The target is 50S ribosomal protein L30e from Nitrososphaerota, possibly a single domain of it: MKVLEKVIRDAVAADKYKSGVKEVLQSVKGTKLIIVSKSIDSADRAKLEEQAKAANVAVYEYHGTSVQLGKLCNKPFRITAIAIKSGTAAEIEAIMAEKEAAAAK

The starting binder is a 116-residue nanobody (VHH): QVQLQESGGGLVQAGGSLRLSCAASGNISSIIYMGWYRQAPGKEREFVAGIFYTAPSYADSVKGRFTISRDNAKNTVYLQMNSLKPEDTAVYYCAARIGSLGPRYWGQGTQVTVSS

Co-folded model of the target and the binder:
């Protein structure tokens, strides 16, 4: 997913993100996109989705583990959840639309 | 639970037009995505067009020919198909998603056949 990787790389490079379940929950307002790993605890996943829905923030479920999400973010540590603070509305909608298109199979 | 009902399929000659409708019912609050997919005989189901919130998107093969629109009052999505080609022949399926992490729901499909 080219747009997703670009948005993540740009946000991480500009320090426009928050990582960690607690940190993401504390900063849902103003977040452009929340990304969660598939290994997220079910209670935390439910909390994130509930707060994101209330704030009209999209949640992208990354297919990999927290280790793999950390690598995607160019970090040497696990990332279970990350709040992306940059990116245009068009980019975020393209990410989510492409995910829906790919899930056709 | 969400139920999706497609309509508007049929037989049309190449160059013609059809308008598909997909009406959603049931627990339809929080539908964030509605879209159209198609499956031709012997092929895998492929994306045609979708609306995520208010943003439409299209497969390259249908850009400029198909238009997706949504009527929120009727919880219905439409696919206007113009300049139809024989390769557009397929069963067209409506899909919807509730919430970013919720399940995806599928309709039963409507046949579109484009004759040369």
């Amino acid at each position: 997913m080219k747009v997703l990787e670009k948005v993540i790389r740009d946000a991480v490079a500009a320090d426009k993100y928050k990582s960690g379940v607690k940190e993401v929950l504390q900063s849902v307002k103003g977040t452009k996109l929340i990304i969660v790993s598939k290994s997220i605890d079910s209670a935390d996943r439910a909390k994130l989705e509930e707060q994101a829905k209330a704030a009209n923030v999209a949640v992208y479920e990354y297919h990999g583990t927290s280790v793999q999400l950390g690598k995607l973010c160019n970090k040497p540590f696990r990332i279970t959840a990350i709040a992306i603070k940059s990116g245009t509305a068009a980019e975020i909608e393209a990410i989510m639309a492409e995910k829906e298109a790919a899930a056709a199979k | 639970q969400v139920q999706l009902q497609e309509s508007g399929g049929g037989l049309v000659q190449a160059g013609g037009s059809l308008r598909l409708s997909c009406a959603a019912s049931g627990n339809i609050s929080s539908i964030i995505y509605m879209g159209w997919y198609r499956q031709a005989p012997g092929k895998e189901r492929e994306f045609v067009a979708g609306i995520f919130y208010t943003a439409p998107s299209y497969a390259d093969s249908v850009k400029g020919r198909f238009t997706i629109s949504r009527d929120n009052a009727k919880n219905t999505v439409y696919l206007q198909m113009n300049s139809l080609k024989p390769e557009d022949t397929a069963v067209y399926y409506c899909a919807a998603r509730i919430g970013s992490l919720g399940p995806r729901y599928w309709g039963q499909g409507t046949q579109v056949t484009v004759s040369s």

The site combines helical target residues (R45, E49, A52 and K53, and a stretch from E93 to A103) with the strand residues V36 and V59 to E61, and the loop residues N56 to A58, A104 and K105. Numbering runs sequentially along each chain and follows no antibody scheme. All structures and binding outcomes here are computer predictions, not measurements. Each variant is compared with the baseline, the best design up to that point. The first baseline is the starting nanobody, which the model cannot place reliably on the target.

## Variant 1: S57L

With S57L in place, the binder is predicted to outperform the baseline. The serine in CDR2 had no dependable position against the target, whereas the leucine rests on target A97. A larger, nonpolar side chain plausibly gives the loop a foothold on this helix. S57L is carried forward.

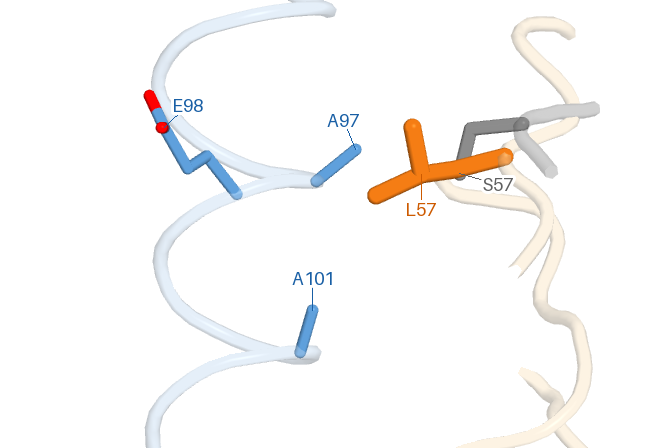
Close-up of S57L with target A97, E98 and A101, showing the old side chain in gray, the new one in orange and target residues in blue. Throughout, dashed lines are the polar contacts of just the one model drawn; a bond that most other predictions lack is treated as absent in the text.

## Variant 2: I98T

For the I98T variant, we would expect binding to be much stronger than the baseline's. In CDR3, the isoleucine made no consistent target contact, while the threonine hydrogen-bonds through its backbone to target K53. Binder L101 also meets target Y60, although binder R104 loses a hydrogen bond to the backbone of target E100. Since the new bond uses the main chain, threonine may act by shaping the loop. I98T joins the baseline.

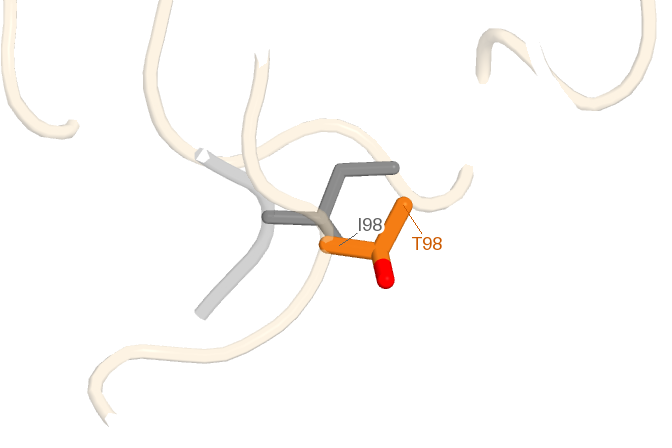
Close-up of I98T, with no target residue near enough to be drawn.

## Variant 3: L57R

L57R is predicted to be strongly unfavorable for binding. The baseline leucine now lies against target E93, M96 and A97, and with arginine no reliable complex emerges. Although arginine could in principle pair with E93, its charge is probably a poor match for the methionine and alanine. Leucine stays.

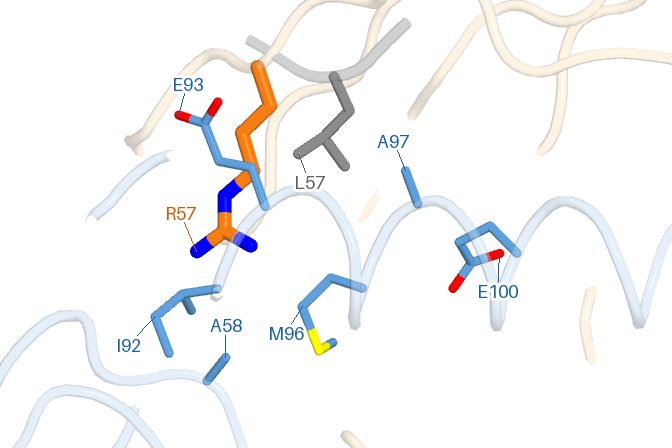
Close-up of L57R with target A58, I92, E93, M96, A97 and E100.

## Variant 4: F52V

Where F52V is made, the binder's predicted affinity falls sharply. The CDR2 phenylalanine covers target A58 and M96, linking a loop to a helix, while the valine variant has no convincing placement. Valine is also hydrophobic but probably too short to span this patch, so F52 is retained.

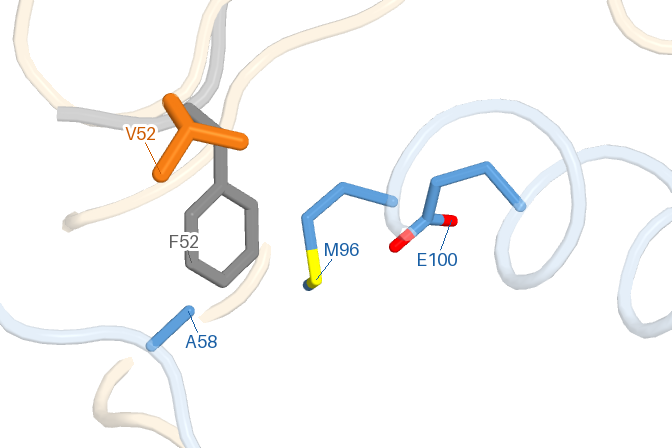
Close-up of F52V with target A58, M96 and E100, the variant laid onto the earlier design's pose.

## Variant 5: R97K

With R97K in place, the binder roughly matches the baseline in predicted binding. Like the arginine, this CDR3 lysine forms a salt bridge with target E100 while sitting near the like-charged target K99. Binder L101 loses touch with target Y60, and binder R104 no longer leans on target A103, at little apparent cost. Either long, positive side chain seems to serve, and the baseline keeps arginine.

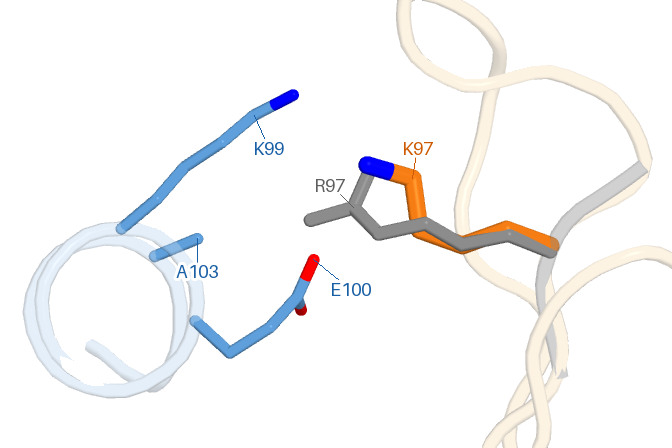
Close-up of R97K with target K99, E100 and A103.

## Variant 6: R97G

For the R97G variant, binding is expected to be far weaker than the baseline's, and the model no longer settles on a complex. Glycine removes any repulsion from target K99, but also the salt bridge to target E100, and it may loosen CDR3. These costs appear to dominate, and the substitution is dropped.

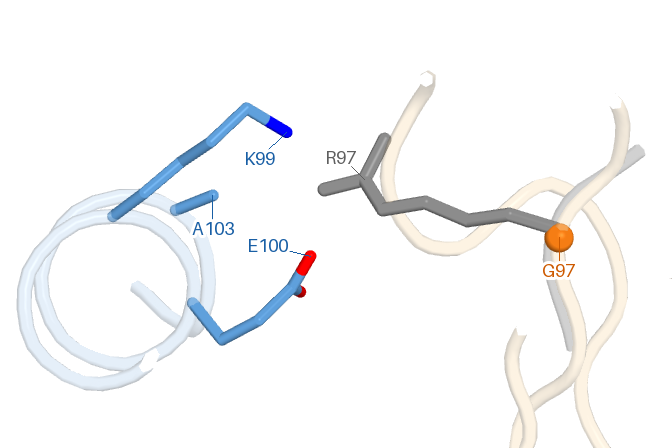
Close-up of R97G with target K99, E100 and A103, the variant laid onto the earlier design's pose.

## Variant 7: Y53G

Y53G is computed to be highly unfavorable for binding. The CDR2 tyrosine rests on target N56 and V57, whereas glycine only grazes target E93. Binder F52 gains contact with target E93 and A97, and the hydrogen bond from binder Y37 moves to the backbone of target E100. Binder I32 leaves target K53, and binder F47 leaves target A97. The tyrosine, which is kept, seems to hold the nanobody in register.

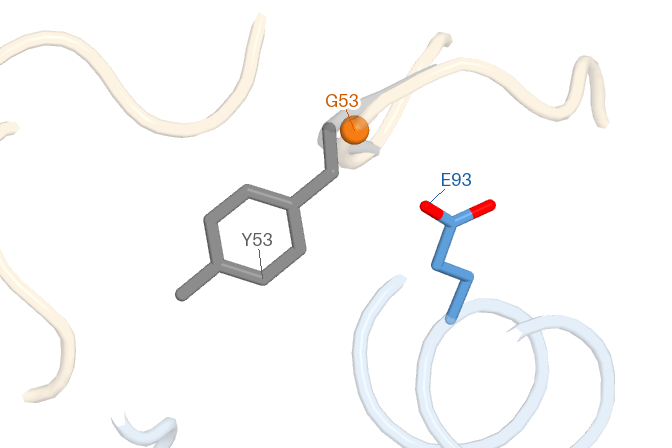
Close-up of Y53G with target E93, the old binder laid onto the new pose.

## Variant 8: T98Q

Where T98Q is made, modelled affinity drops steeply. Glutamine loses the backbone hydrogen bond to target K53 and finds no lasting contact. Binder F52 and Y37 rearrange as they do with Y53G, while binder I32 parts from target K53 and binder E44 from target K105. With both isoleucine and glutamine faring worse, the loop may need a residue that is small as well as polar. Threonine remains.

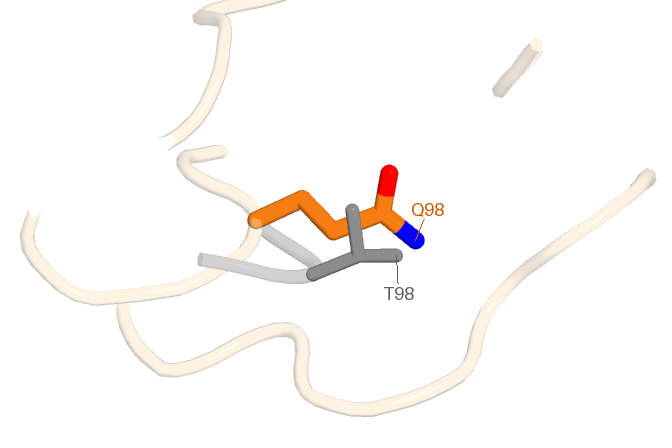
Close-up of T98Q, with no target residue near enough to be drawn.

## Variant 9: R104E

With R104E in place, the binder is predicted to fall far short of the baseline. This CDR3 arginine forms a salt bridge with target E100, lies against target A103 and hydrogen-bonds to its backbone. The glutamate variant cannot be placed with confidence, plausibly because attraction to E100 becomes repulsion. R104 is preserved.

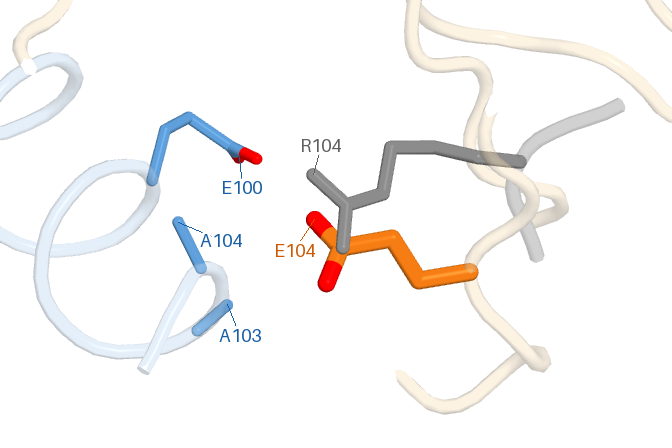
Close-up of R104E with target E100, A103 and A104.

## Variant 10: Y53I

For the Y53I variant, we would expect much weaker binding than the baseline's. Isoleucine sits against target E93 instead of N56 and V57, and binder I32, Y37, F47 and F52 change contacts just as with glycine. Hydrophobic bulk alone seems unable to replace the reach and flat ring of tyrosine, which stays.

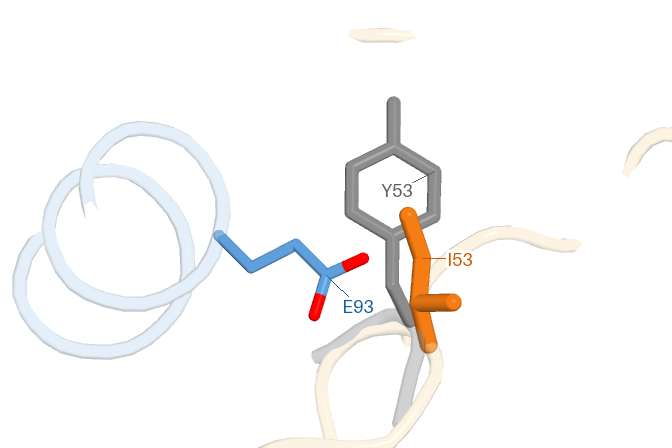
Close-up of Y53I with target E93, the old binder laid onto the new pose.

## Variant 11: L57V

L57V is predicted to be very unfavorable for binding. Valine keeps the contact with target A97 but lacks leucine's contacts with E93 and M96. Binder R97 moves away from target K99, and binder L101 from target Y60. Taken with serine and arginine, this suggests that the position needs both length and nonpolar character. Leucine is kept.

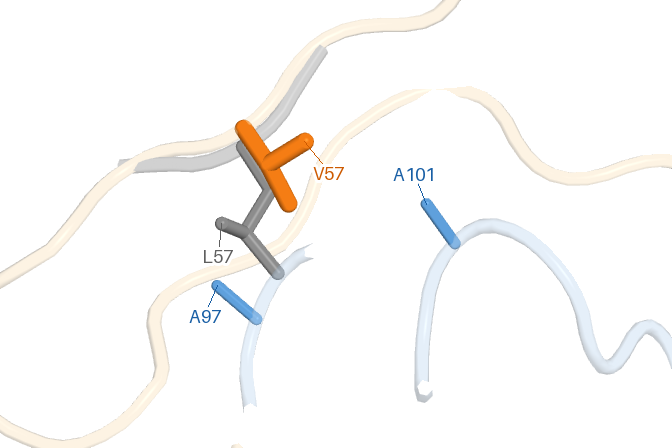
Close-up of L57V with target A97 and A101, the old binder laid onto the new pose.

## Variant 12: G102S

Where G102S is made, the binder's predicted affinity climbs. Glycine and serine alike only brush target E49 from CDR3, and binder L101 loses its contact with target Y60. The contacts do not explain the gain, though serine may restrict a flexible loop. G102S is carried forward.

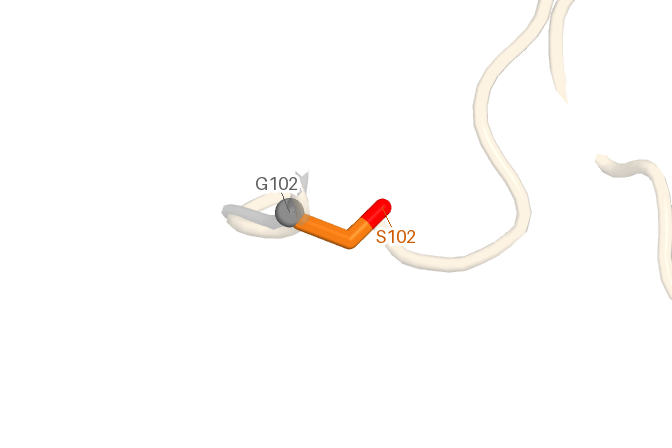
Close-up of G102S, with no target residue near enough to be drawn.

## Variant 13: P56H

With P56H in place, the binder is predicted to perform about as well as the baseline. Proline and histidine both make only glancing contact with target E93, so this CDR2 position appears to lie at the tolerant edge of the interface. The baseline retains proline.

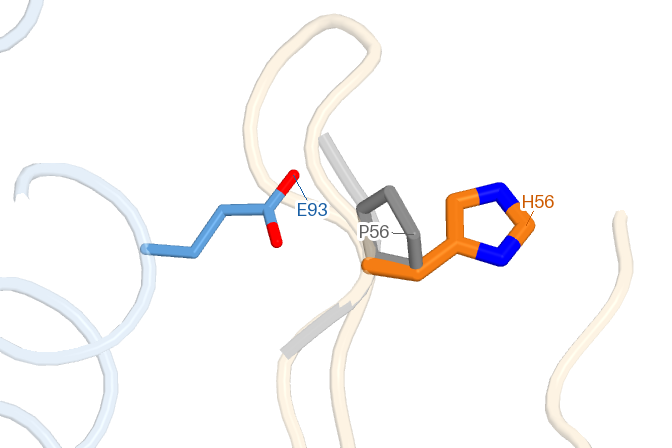
Close-up of P56H with target E93.

## Variant 14: R97N

For the R97N variant, expected binding is far below the baseline's. The salt bridge to target E100 disappears, and the nanobody adopts a different pose with asparagine against target M96. Alongside lysine and glycine, this points to a need for a long, positively charged side chain. Arginine stays.

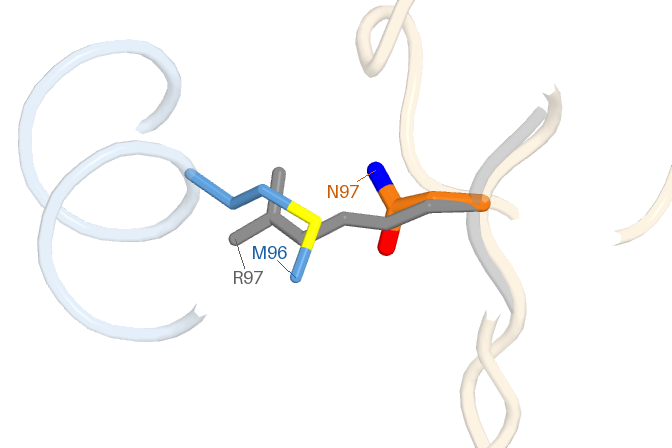
Close-up of R97N with target M96, the old binder laid onto the new pose.

## Variant 15: Y33M

Y33M is strongly unfavorable for predicted binding. Tyrosine and methionine both lie against target E100 from CDR1, so the contacts leave the loss unexplained. A rigid ring may fit here better than a flexible chain, and the tyrosine is retained.

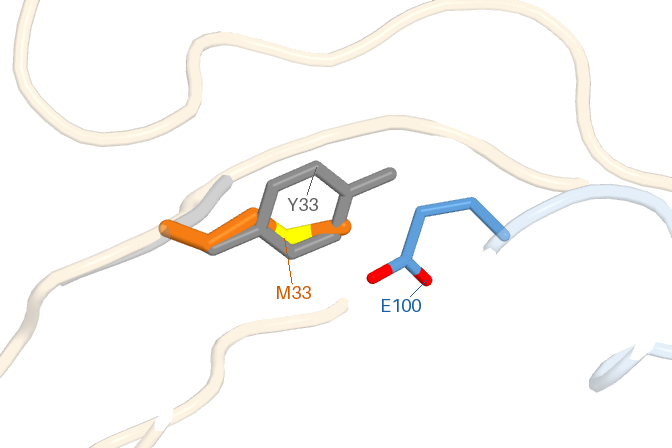
Close-up of Y33M with target E100.

## Variant 16: Y33H

Where Y33H is made, computed affinity declines sharply. Histidine also keeps the contact with target E100, again leaving no visible cause. An aromatic ring as such seems insufficient, and tyrosine's size or hydroxyl may matter. Y33 remains.

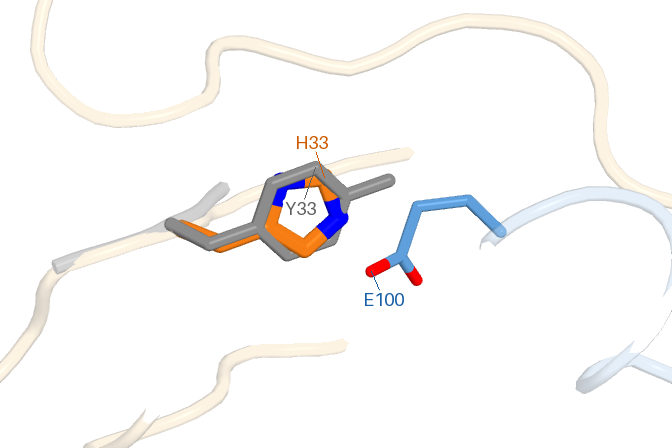
Close-up of Y33H with target E100.

## Variant 17: Y53G

With Y53G in place, now alongside G102S, the binder is predicted to underperform the baseline by a wide margin. Contact with target N56 and V57 again gives way to a faint touch on E93, and binder S30 loses its backbone hydrogen bond to target K53. The dependence on tyrosine appears to persist, and it is kept.

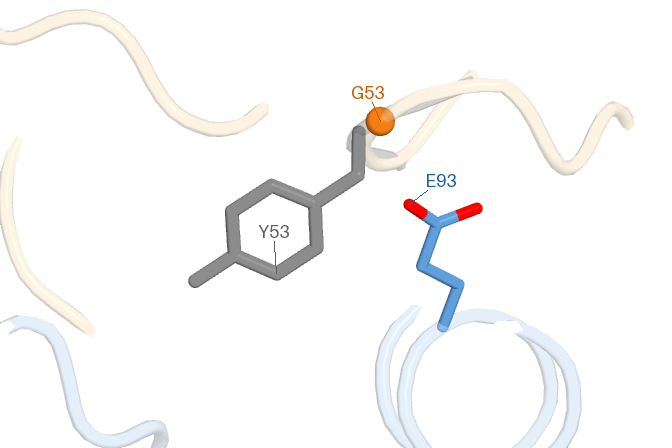
Close-up of Y53G with target E93, the old binder laid onto the new pose.

## Variant 18: A55Y

For the A55Y variant, we would expect weaker binding than the baseline's. Both side chains meet target E93 from CDR2, so the ring adds bulk without gaining a partner. Crowding against the helix is possible, although the contacts do not show it. Alanine stays.

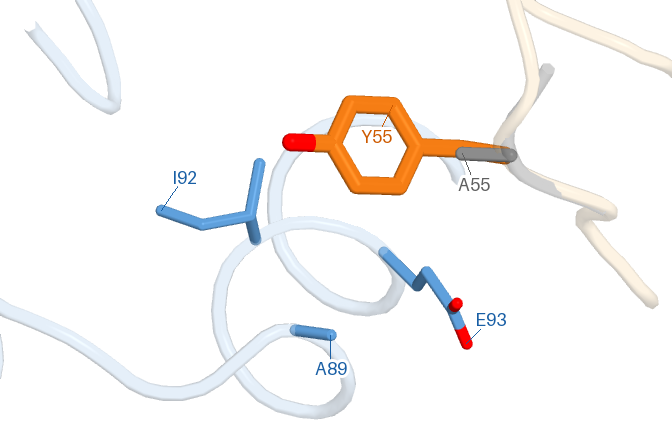
Close-up of A55Y with target A89, I92 and E93.

## Variant 19: I32Y

I32Y is predicted to be highly unfavorable for binding. The CDR1 isoleucine rests against target K53, whereas tyrosine merely skims target A58 and M96, and binder Y53 loses contact with target V57. The larger ring probably cannot occupy the isoleucine's place and disturbs CDR2. It is not adopted.

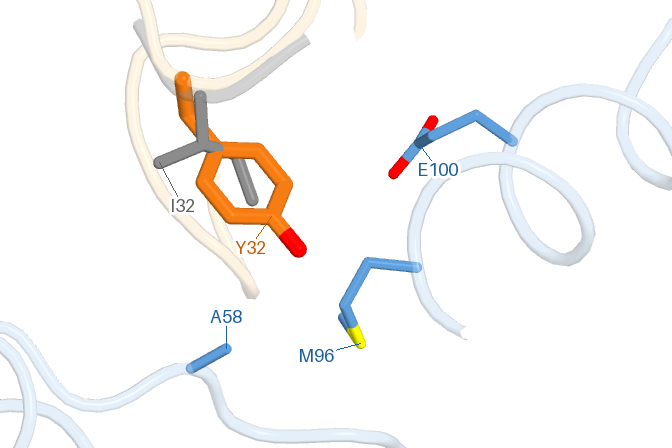
Close-up of I32Y with target A58, M96 and E100, the old binder laid onto the new pose.

## The resulting design

The best design overall is variant 12, which combines S57L, I98T and G102S: QVQLQESGGGLVQAGGSLRLSCAASGNISSIIYMGWYRQAPGKEREFVAGIFYTAPLYADSVKGRFTISRDNAKNTVYLQMNSLKPEDTAVYYCAARTGSLSPRYWGQGTQVTVSS

Its interface is modelled with confidence, and its predicted binding is far stronger than that of the starting nanobody.

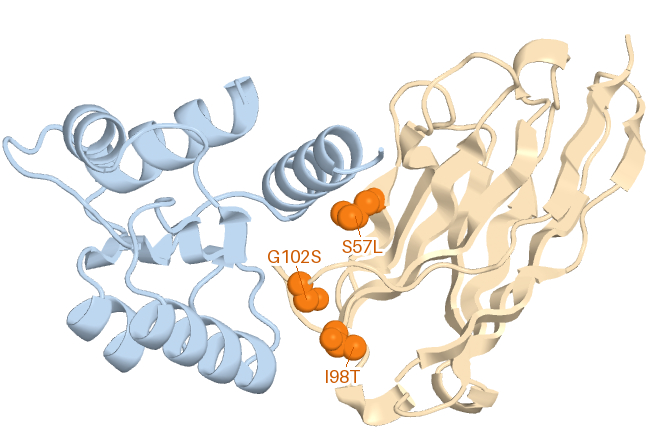
The whole final complex, with the target in pale blue, the binder in pale orange and side chains that differ from the start as orange spheres.

## What the target asks of a binder

On the target helix bearing E93, M96 and A97, the predictions favor well-fitted nonpolar side chains: leucine at binder position 57, phenylalanine at 52 and a small alanine at 55. Around target E100 they favor arginine or lysine at binder position 97, arginine at 104 and tyrosine at 33. Target N56 and V57 are best met by binder Y53, and target K53 by binder I32 and the backbone of T98. Serine is preferred to glycine at binder position 102, while position 56 accepts proline or histidine.

Other modelled contacts are untested by substitution. The binder's framework residues Y37, R45 and F47 engage the target between A97 and A104, while binder S100 reaches target V59 and K99, and binder L101 reaches target R45, E49 and V59.

The predictions argue against shrinking binder residues 33, 52, 53 or 57, placing arginine at 57 or tyrosine at 32 or 55, and replacing T98 with a larger residue. They also disfavor removing or reversing the binder's positive charges near target E100.